Nanobody variants against a Eubacteriales mobilization protein

The starting design was a 122-residue nanobody lying against a largely helical surface of a Eubacteriales mobilization protein, possibly one domain of it. All structures and effects on binding were computed, not measured.

Target: MRSKTLGINVRVTPEEKEKLLKNADYCALSLSEYLRRLGLEMNVEATVREKDYRLFRQLKQLRAAIPQLEKDEIIRCIDAILKELR

Starting nanobody, numbered sequentially: QVQLQESGGGLVQAGGSLRLSCAASGNTDTINAMGWYRQAPGKEREFVAGISTRGRTNYADSVKGRFTISRDNAKNTVYLQMNSLKPEDTAVYYCAVSLVPFITTPDGYLYWGQGTQVTVSS

In the binder's CDR3 loop, Leu99 and Val100 covered a hydrophobic patch including target Leu62, Cys77, Ala80 and Ile81, while several neighboring groups hydrogen-bonded to target Gln58. CDR1 formed a salt bridge to target Lys83, and CDR2 to Asp72 and Glu73. Each variant was made from the template, the best design so far, which changed only when bettered.

With asparagine in place of Phe102, predicted binding came out about equal to the template's. The ring had rested on target Gln68 and Leu69, which asparagine only grazed, suggesting that this packing was dispensable. The mutation was not kept.

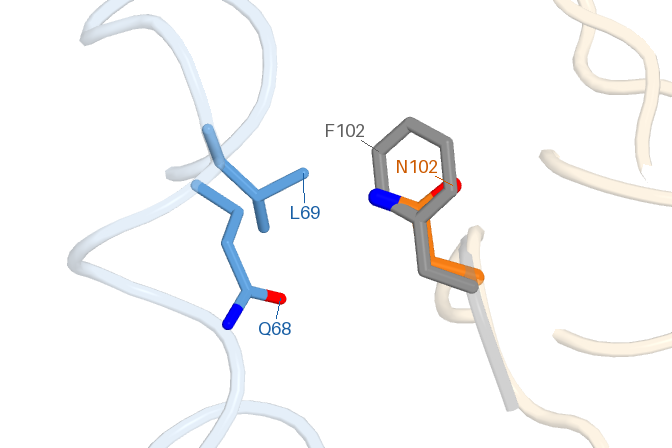
Asparagine (orange) in place of Phe102 (gray), beside target Gln68 and Leu69 (blue). These views use one predicted model apiece and draw its polar contacts as dashes; the text counts only contacts that most of the models share.

Applied together, glycine in place of Asp29 and Phe102, tyrosine in place of Arg56 and methionine in place of Leu110 disfavored modelled binding. No reliable pose emerged, but removing salt bridges to target Lys83 and Glu73 may have contributed.

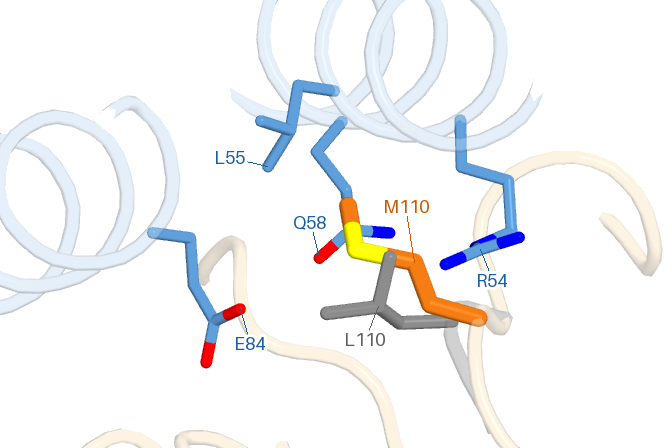
Methionine in place of Leu110, overlaid on the template pose near target Arg54 and Leu55.

The variant with isoleucine, glutamate, asparagine and glutamine in place of Thr30, Asn32, Leu99 and Gly108, respectively, was expected to bind less tightly. Its placement was uncertain, though polar asparagine seemed a poor substitute for leucine against target Ala80 and Ile81.

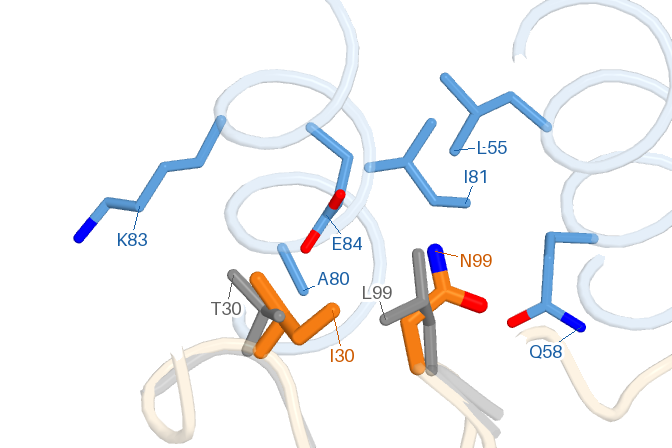
Asparagine and isoleucine in place of Leu99 and Thr30, overlaid near target Ala80 and Ile81.

After leucine, tyrosine, valine and arginine went in place of Asn32, Ser98, Tyr109 and Tyr111, computed binding was weaker. Binder Ser98 and Tyr111 had hydrogen-bonded to target Gln58 and Glu84. Both bonds may have suffered, although the new contacts were unresolved.

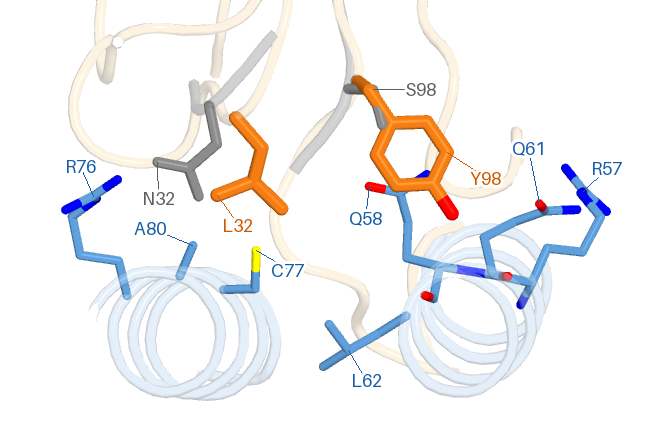
Tyrosine and leucine in place of Ser98 and Asn32, overlaid near target Gln58 and Cys77.

Introducing serine in place of Thr53 and Arg54, isoleucine in place of Leu99 and aspartate in place of Gly108 was a predicted setback. The pose was doubtful, but serine could not reproduce the arginine's salt bridges to target Asp72 and Glu73.

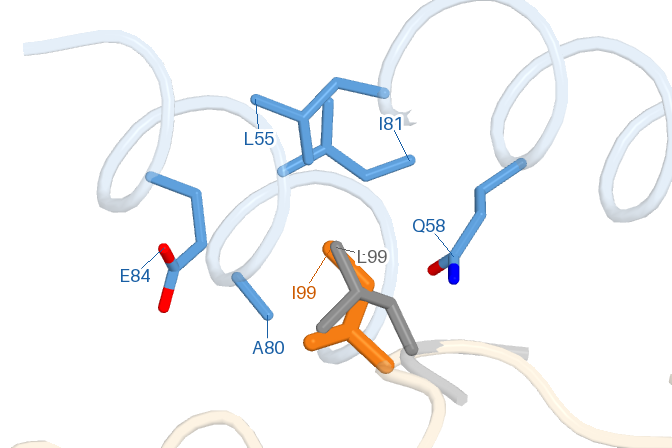
Isoleucine in place of Leu99, near target Ala80 and Ile81.

Given methionine, alanine, valine and tyrosine in place of Thr30, Asn32, Pro101 and Leu110, the nanobody was expected to bind worse. Proline had lain against target Leu69, and leucine against Leu55. Reshaping those contacts perhaps spoiled the fit, but no dependable structure showed how.

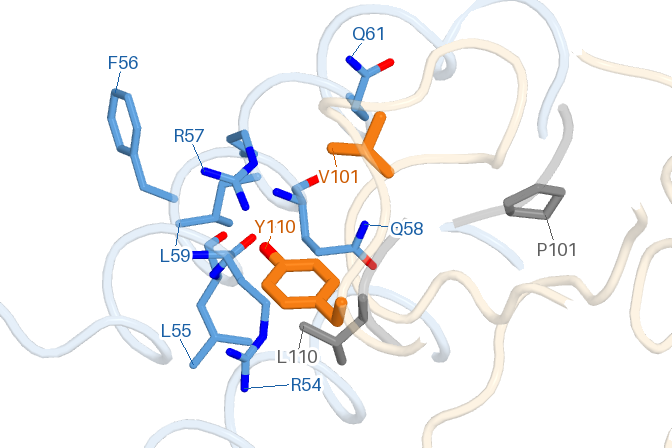
Tyrosine and valine in place of Leu110 and Pro101, overlaid near target Leu55 and Gln58.

With arginine, glycine, leucine and isoleucine in place of Ser98, Val100, Asp107 and Leu110, predicted binding came out far weaker, with no settled pose. Among several possible causes, glycine removed the side chain covering target Leu62 and Cys77.

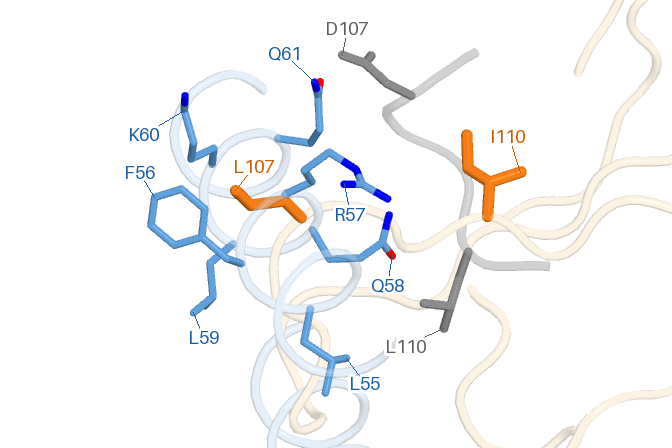
Isoleucine and leucine in place of Leu110 and Asp107, overlaid near target Leu55 and Arg57.

Applied to the template, phenylalanine in place of Asn32 and Tyr109, threonine in place of Ile103 and alanine in place of Gly108 favored modelled binding. Whereas Asn32 had hardly reached the target, Phe32 packed against its Leu69 and Cys77, plausibly extending the hydrophobic interface. Binder Thr103 kept contact with target Gln61, Ala108 gained it, and Phe109 remained peripheral. Hydrogen bonds from binder Thr30 and Arg56 were lost. No single mutation could be credited, and all four entered the new template.

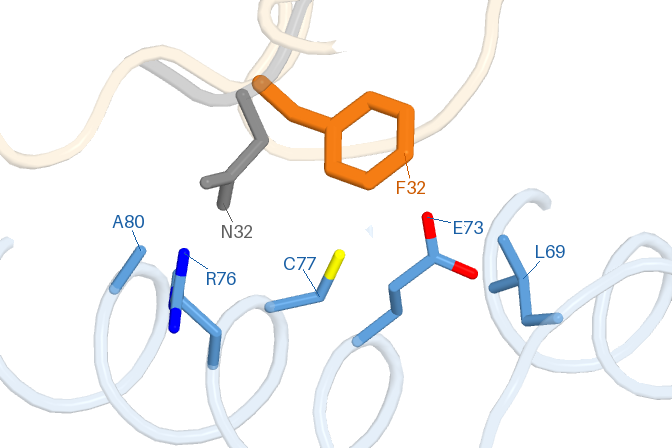
Phenylalanine in place of Asn32, near target Leu69 and Cys77.

The variant with histidine in place of Thr30 and Phe109, methionine in place of Pro101 and tryptophan in place of Asp107 was expected to bind far less tightly. It could not be placed reliably. Losing aspartate's salt bridge to target Arg57, or proline's rigid fit against target Ala65 and Leu69, may have mattered.

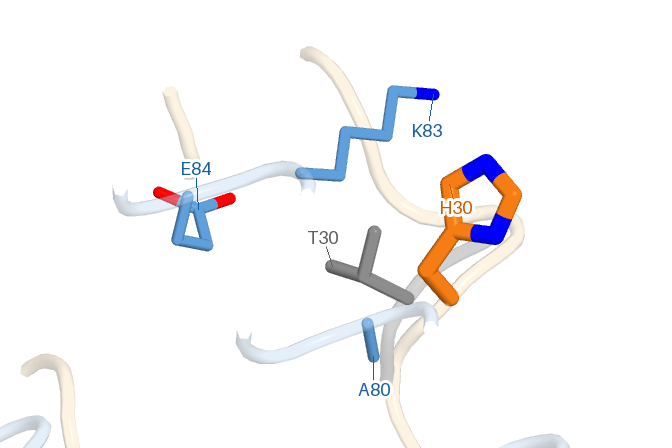
Histidine in place of Thr30, overlaid near target Ala80 and Lys83.

After tyrosine and valine went in place of binder Arg54 and Arg56, and phenylalanine in place of Leu99 and Tyr111, computed binding was much weaker. The geometry was unclear, but both positive charges facing target Glu73 were gone, as was the tyrosine hydroxyl available to target Glu84.

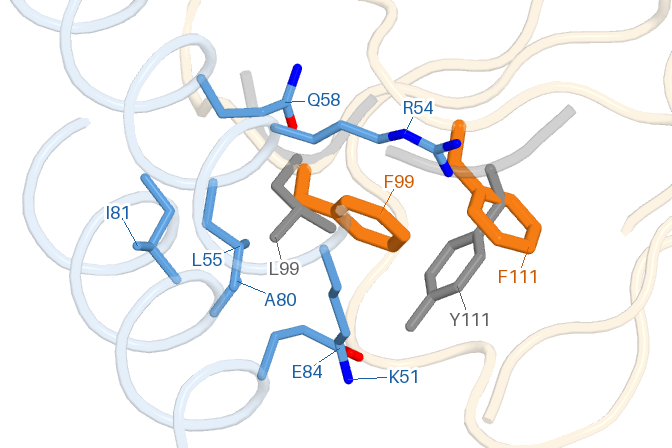
Phenylalanine in place of Leu99 and Tyr111, overlaid near target Ile81 and Glu84.

Introducing aspartate, histidine, glutamine and asparagine in place of Thr30, Phe32, Val100 and Phe109 was a large predicted setback. More polar residues at 32 and 100 probably suited the patch around target Cys77 poorly, though no trustworthy pose confirmed this.

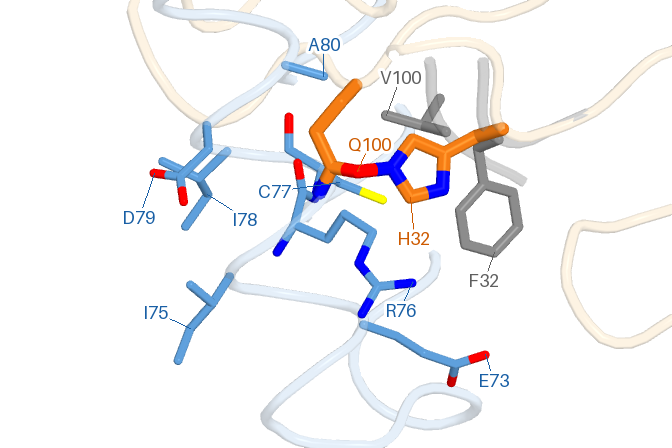
Glutamine and histidine in place of Val100 and Phe32, overlaid near target Cys77 and Ala80.

Given only phenylalanine in place of Thr30, the nanobody was expected to bind worse. The ring met target Ala80 and Lys83 as threonine had, but binder Asp29 lost its salt bridge to that lysine. The extra bulk apparently disturbed a neighbor without finding new partners.

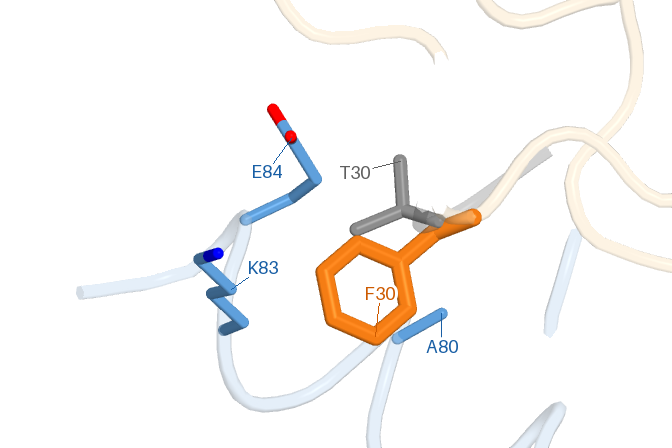
Phenylalanine in place of Thr30, near target Ala80 and Lys83.

With asparagine, isoleucine, glycine and tyrosine in place of Phe32, Val100, Ala108 and Phe109, predicted binding came out weaker. The arrangement was uncertain, but removing the ring at 32 and enlarging the valine could both have upset packing around target Cys77.

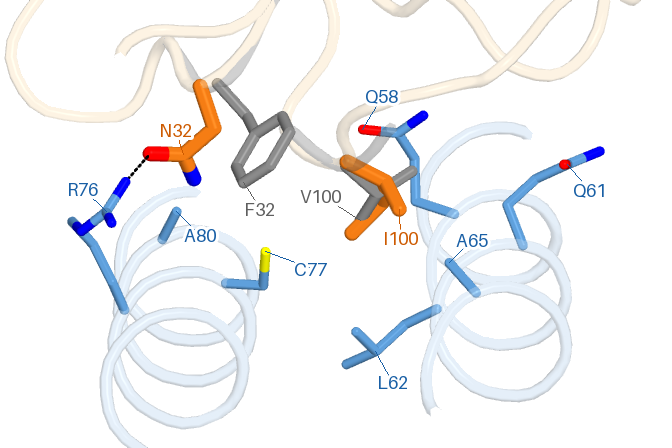
Isoleucine and asparagine in place of Val100 and Phe32, near target Leu62 and Cys77.

Applied together, leucine, glycine, tyrosine and methionine in place of binder Asn58, Ala108, Phe109 and Leu110 favored modelled binding. The longer, flexible methionine kept leucine's contacts with target Arg54, Leu55 and Gln58, and reached Lys51 while leaving Glu84. Glycine traded packing against target Gln61 for a backbone hydrogen bond to it. Binder Leu58 made no steady contact, and Tyr109 very little. This variant became the template. Since it shared Gly108 and Tyr109 with the preceding one, that earlier loss more likely arose at position 32 or 100.

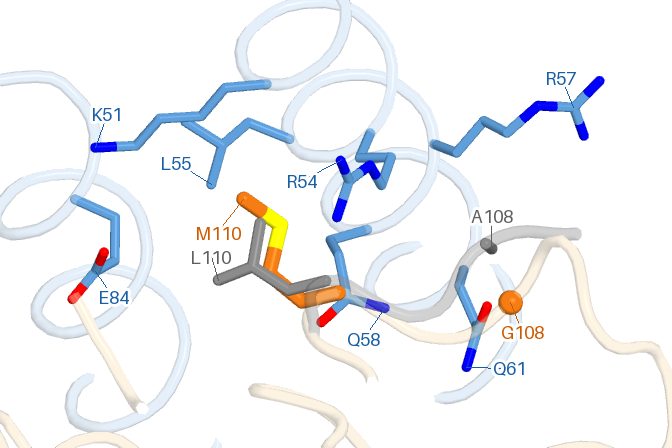
Methionine and glycine in place of Leu110 and Ala108, near target Lys51, Leu55 and Gln61.

The variant with arginine alone in place of Ser98 was expected to bind far less tightly. Serine had hydrogen-bonded to target Gln58 amid the CDR3 contacts. No credible pose remained, suggesting that a long, charged side chain could not be accommodated there.

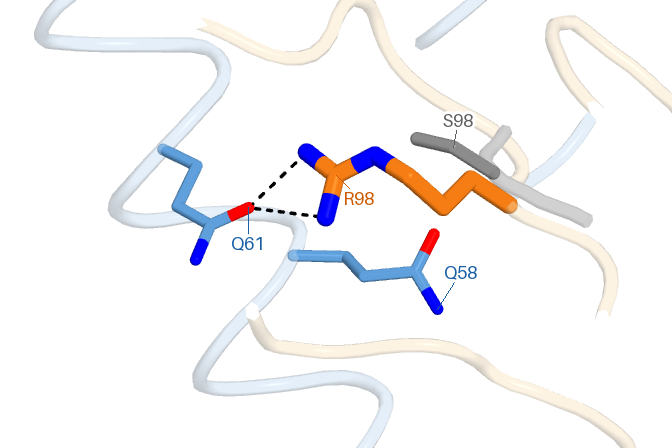
Arginine in place of Ser98, near target Gln58 and Gln61.

After lysine, leucine, asparagine and leucine went in place of binder Arg54, Pro101, Gly108 and Met110, computed binding was much weaker. Proline and glycine had both made backbone hydrogen bonds to target Gln61. Replacing them may have changed the loop's shape, although the complex was too uncertain to tell.

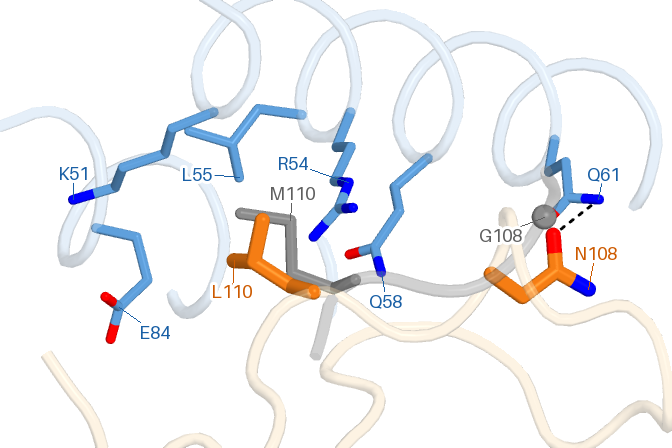
Leucine and asparagine in place of Met110 and Gly108, near target Leu55 and Gln61.

Introducing asparagine, isoleucine, glycine and leucine in place of Phe32, Val100, Phe102 and Met110 was a large predicted setback, leaving the pose undefined. Binder Phe102 had only brushed the target, so disturbed packing around target Cys77 and Leu55 was plausible, as was a loop loosened by glycine.

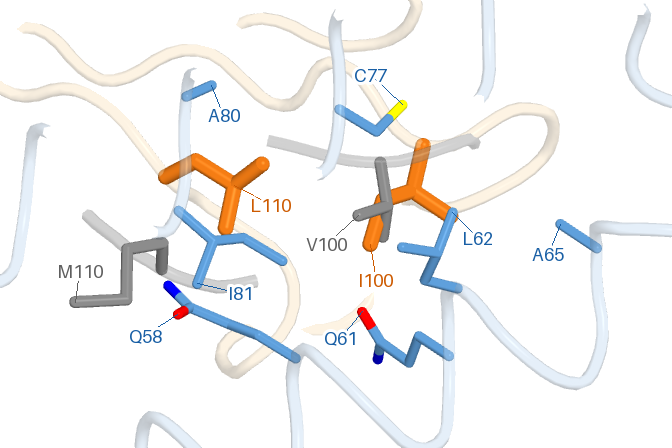
Isoleucine and leucine in place of Val100 and Met110, near target Gln58, Leu62 and Cys77.

Given threonine, lysine, isoleucine and leucine in place of Ser52, Leu58, Val100 and Met110, the nanobody was expected to bind far worse. New contacts could not be assigned. The first two positions had lacked steady target contact, so suspicion fell on the packing residues at 100 and 110.

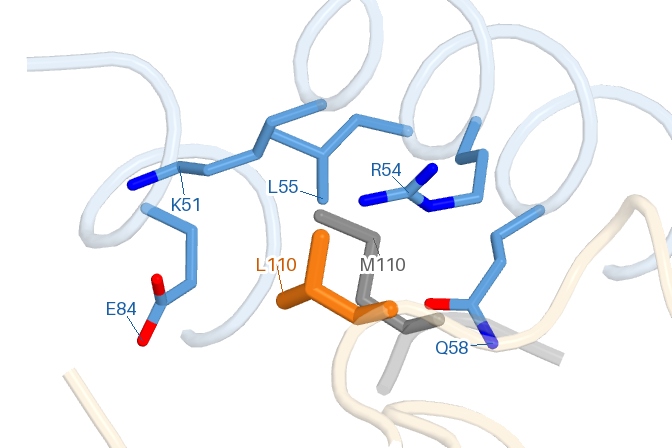
Leucine in place of Met110, near target Lys51, Arg54 and Leu55.

With phenylalanine alone in place of Tyr109, predicted binding came out stronger, and the mutation was kept. Either ring only skimmed target Gln58, which lost its packing with binder Leu99 and its hydrogen bond to binder Gly108. The contacts did not explain the gain.

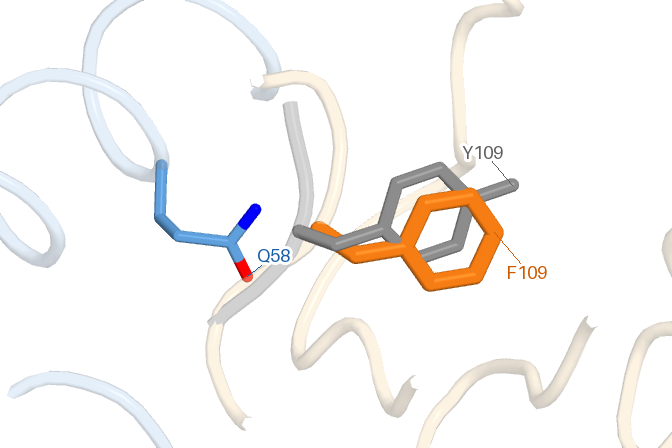
Phenylalanine in place of Tyr109, near target Gln58.

That variant was the best overall, with predicted binding far better than at the start. It carried the new residues Phe32, Leu58, Thr103, Phe109 and Met110.

Final nanobody: QVQLQESGGGLVQAGGSLRLSCAASGNTDTIFAMGWYRQAPGKEREFVAGISTRGRTLYADSVKGRFTISRDNAKNTVYLQMNSLKPEDTAVYYCAVSLVPFTTTPDGFMYWGQGTQVTVSS

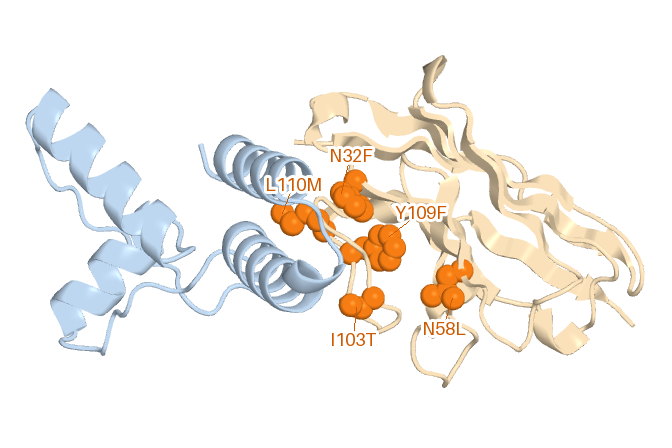
The final complex, with the target pale blue, the binder pale orange and the changed side chains as orange spheres.

The predictions favored a hydrophobic center, with binder Phe32, Leu99 and Val100 over target Leu62, Cys77, Ala80 and Ile81, flanked by binder Pro101 on target Ala65 and Leu69 and binder Met110 on target Leu55. They favored small residues at binder 98 and 108, hydrogen-bonding to target Gln58 and Gln61, and phenylalanine over tyrosine at 109. Around this center, the best design retained salt bridges from binder Asp29, Arg54 and Asp107 to target Lys83, Glu73 and Arg57, respectively, and a hydrogen bond from binder Tyr111 to target Glu84.

The clearest things to avoid in the binder were arginine at 98 and phenylalanine at 30, each tested alone. Replacing Leu99, Val100 or Pro101, or removing the salt-bridging residues, also accompanied weaker predicted binding. Those warnings, like the preferences at 32, 108 and 110, rested on combined mutations and were less certain.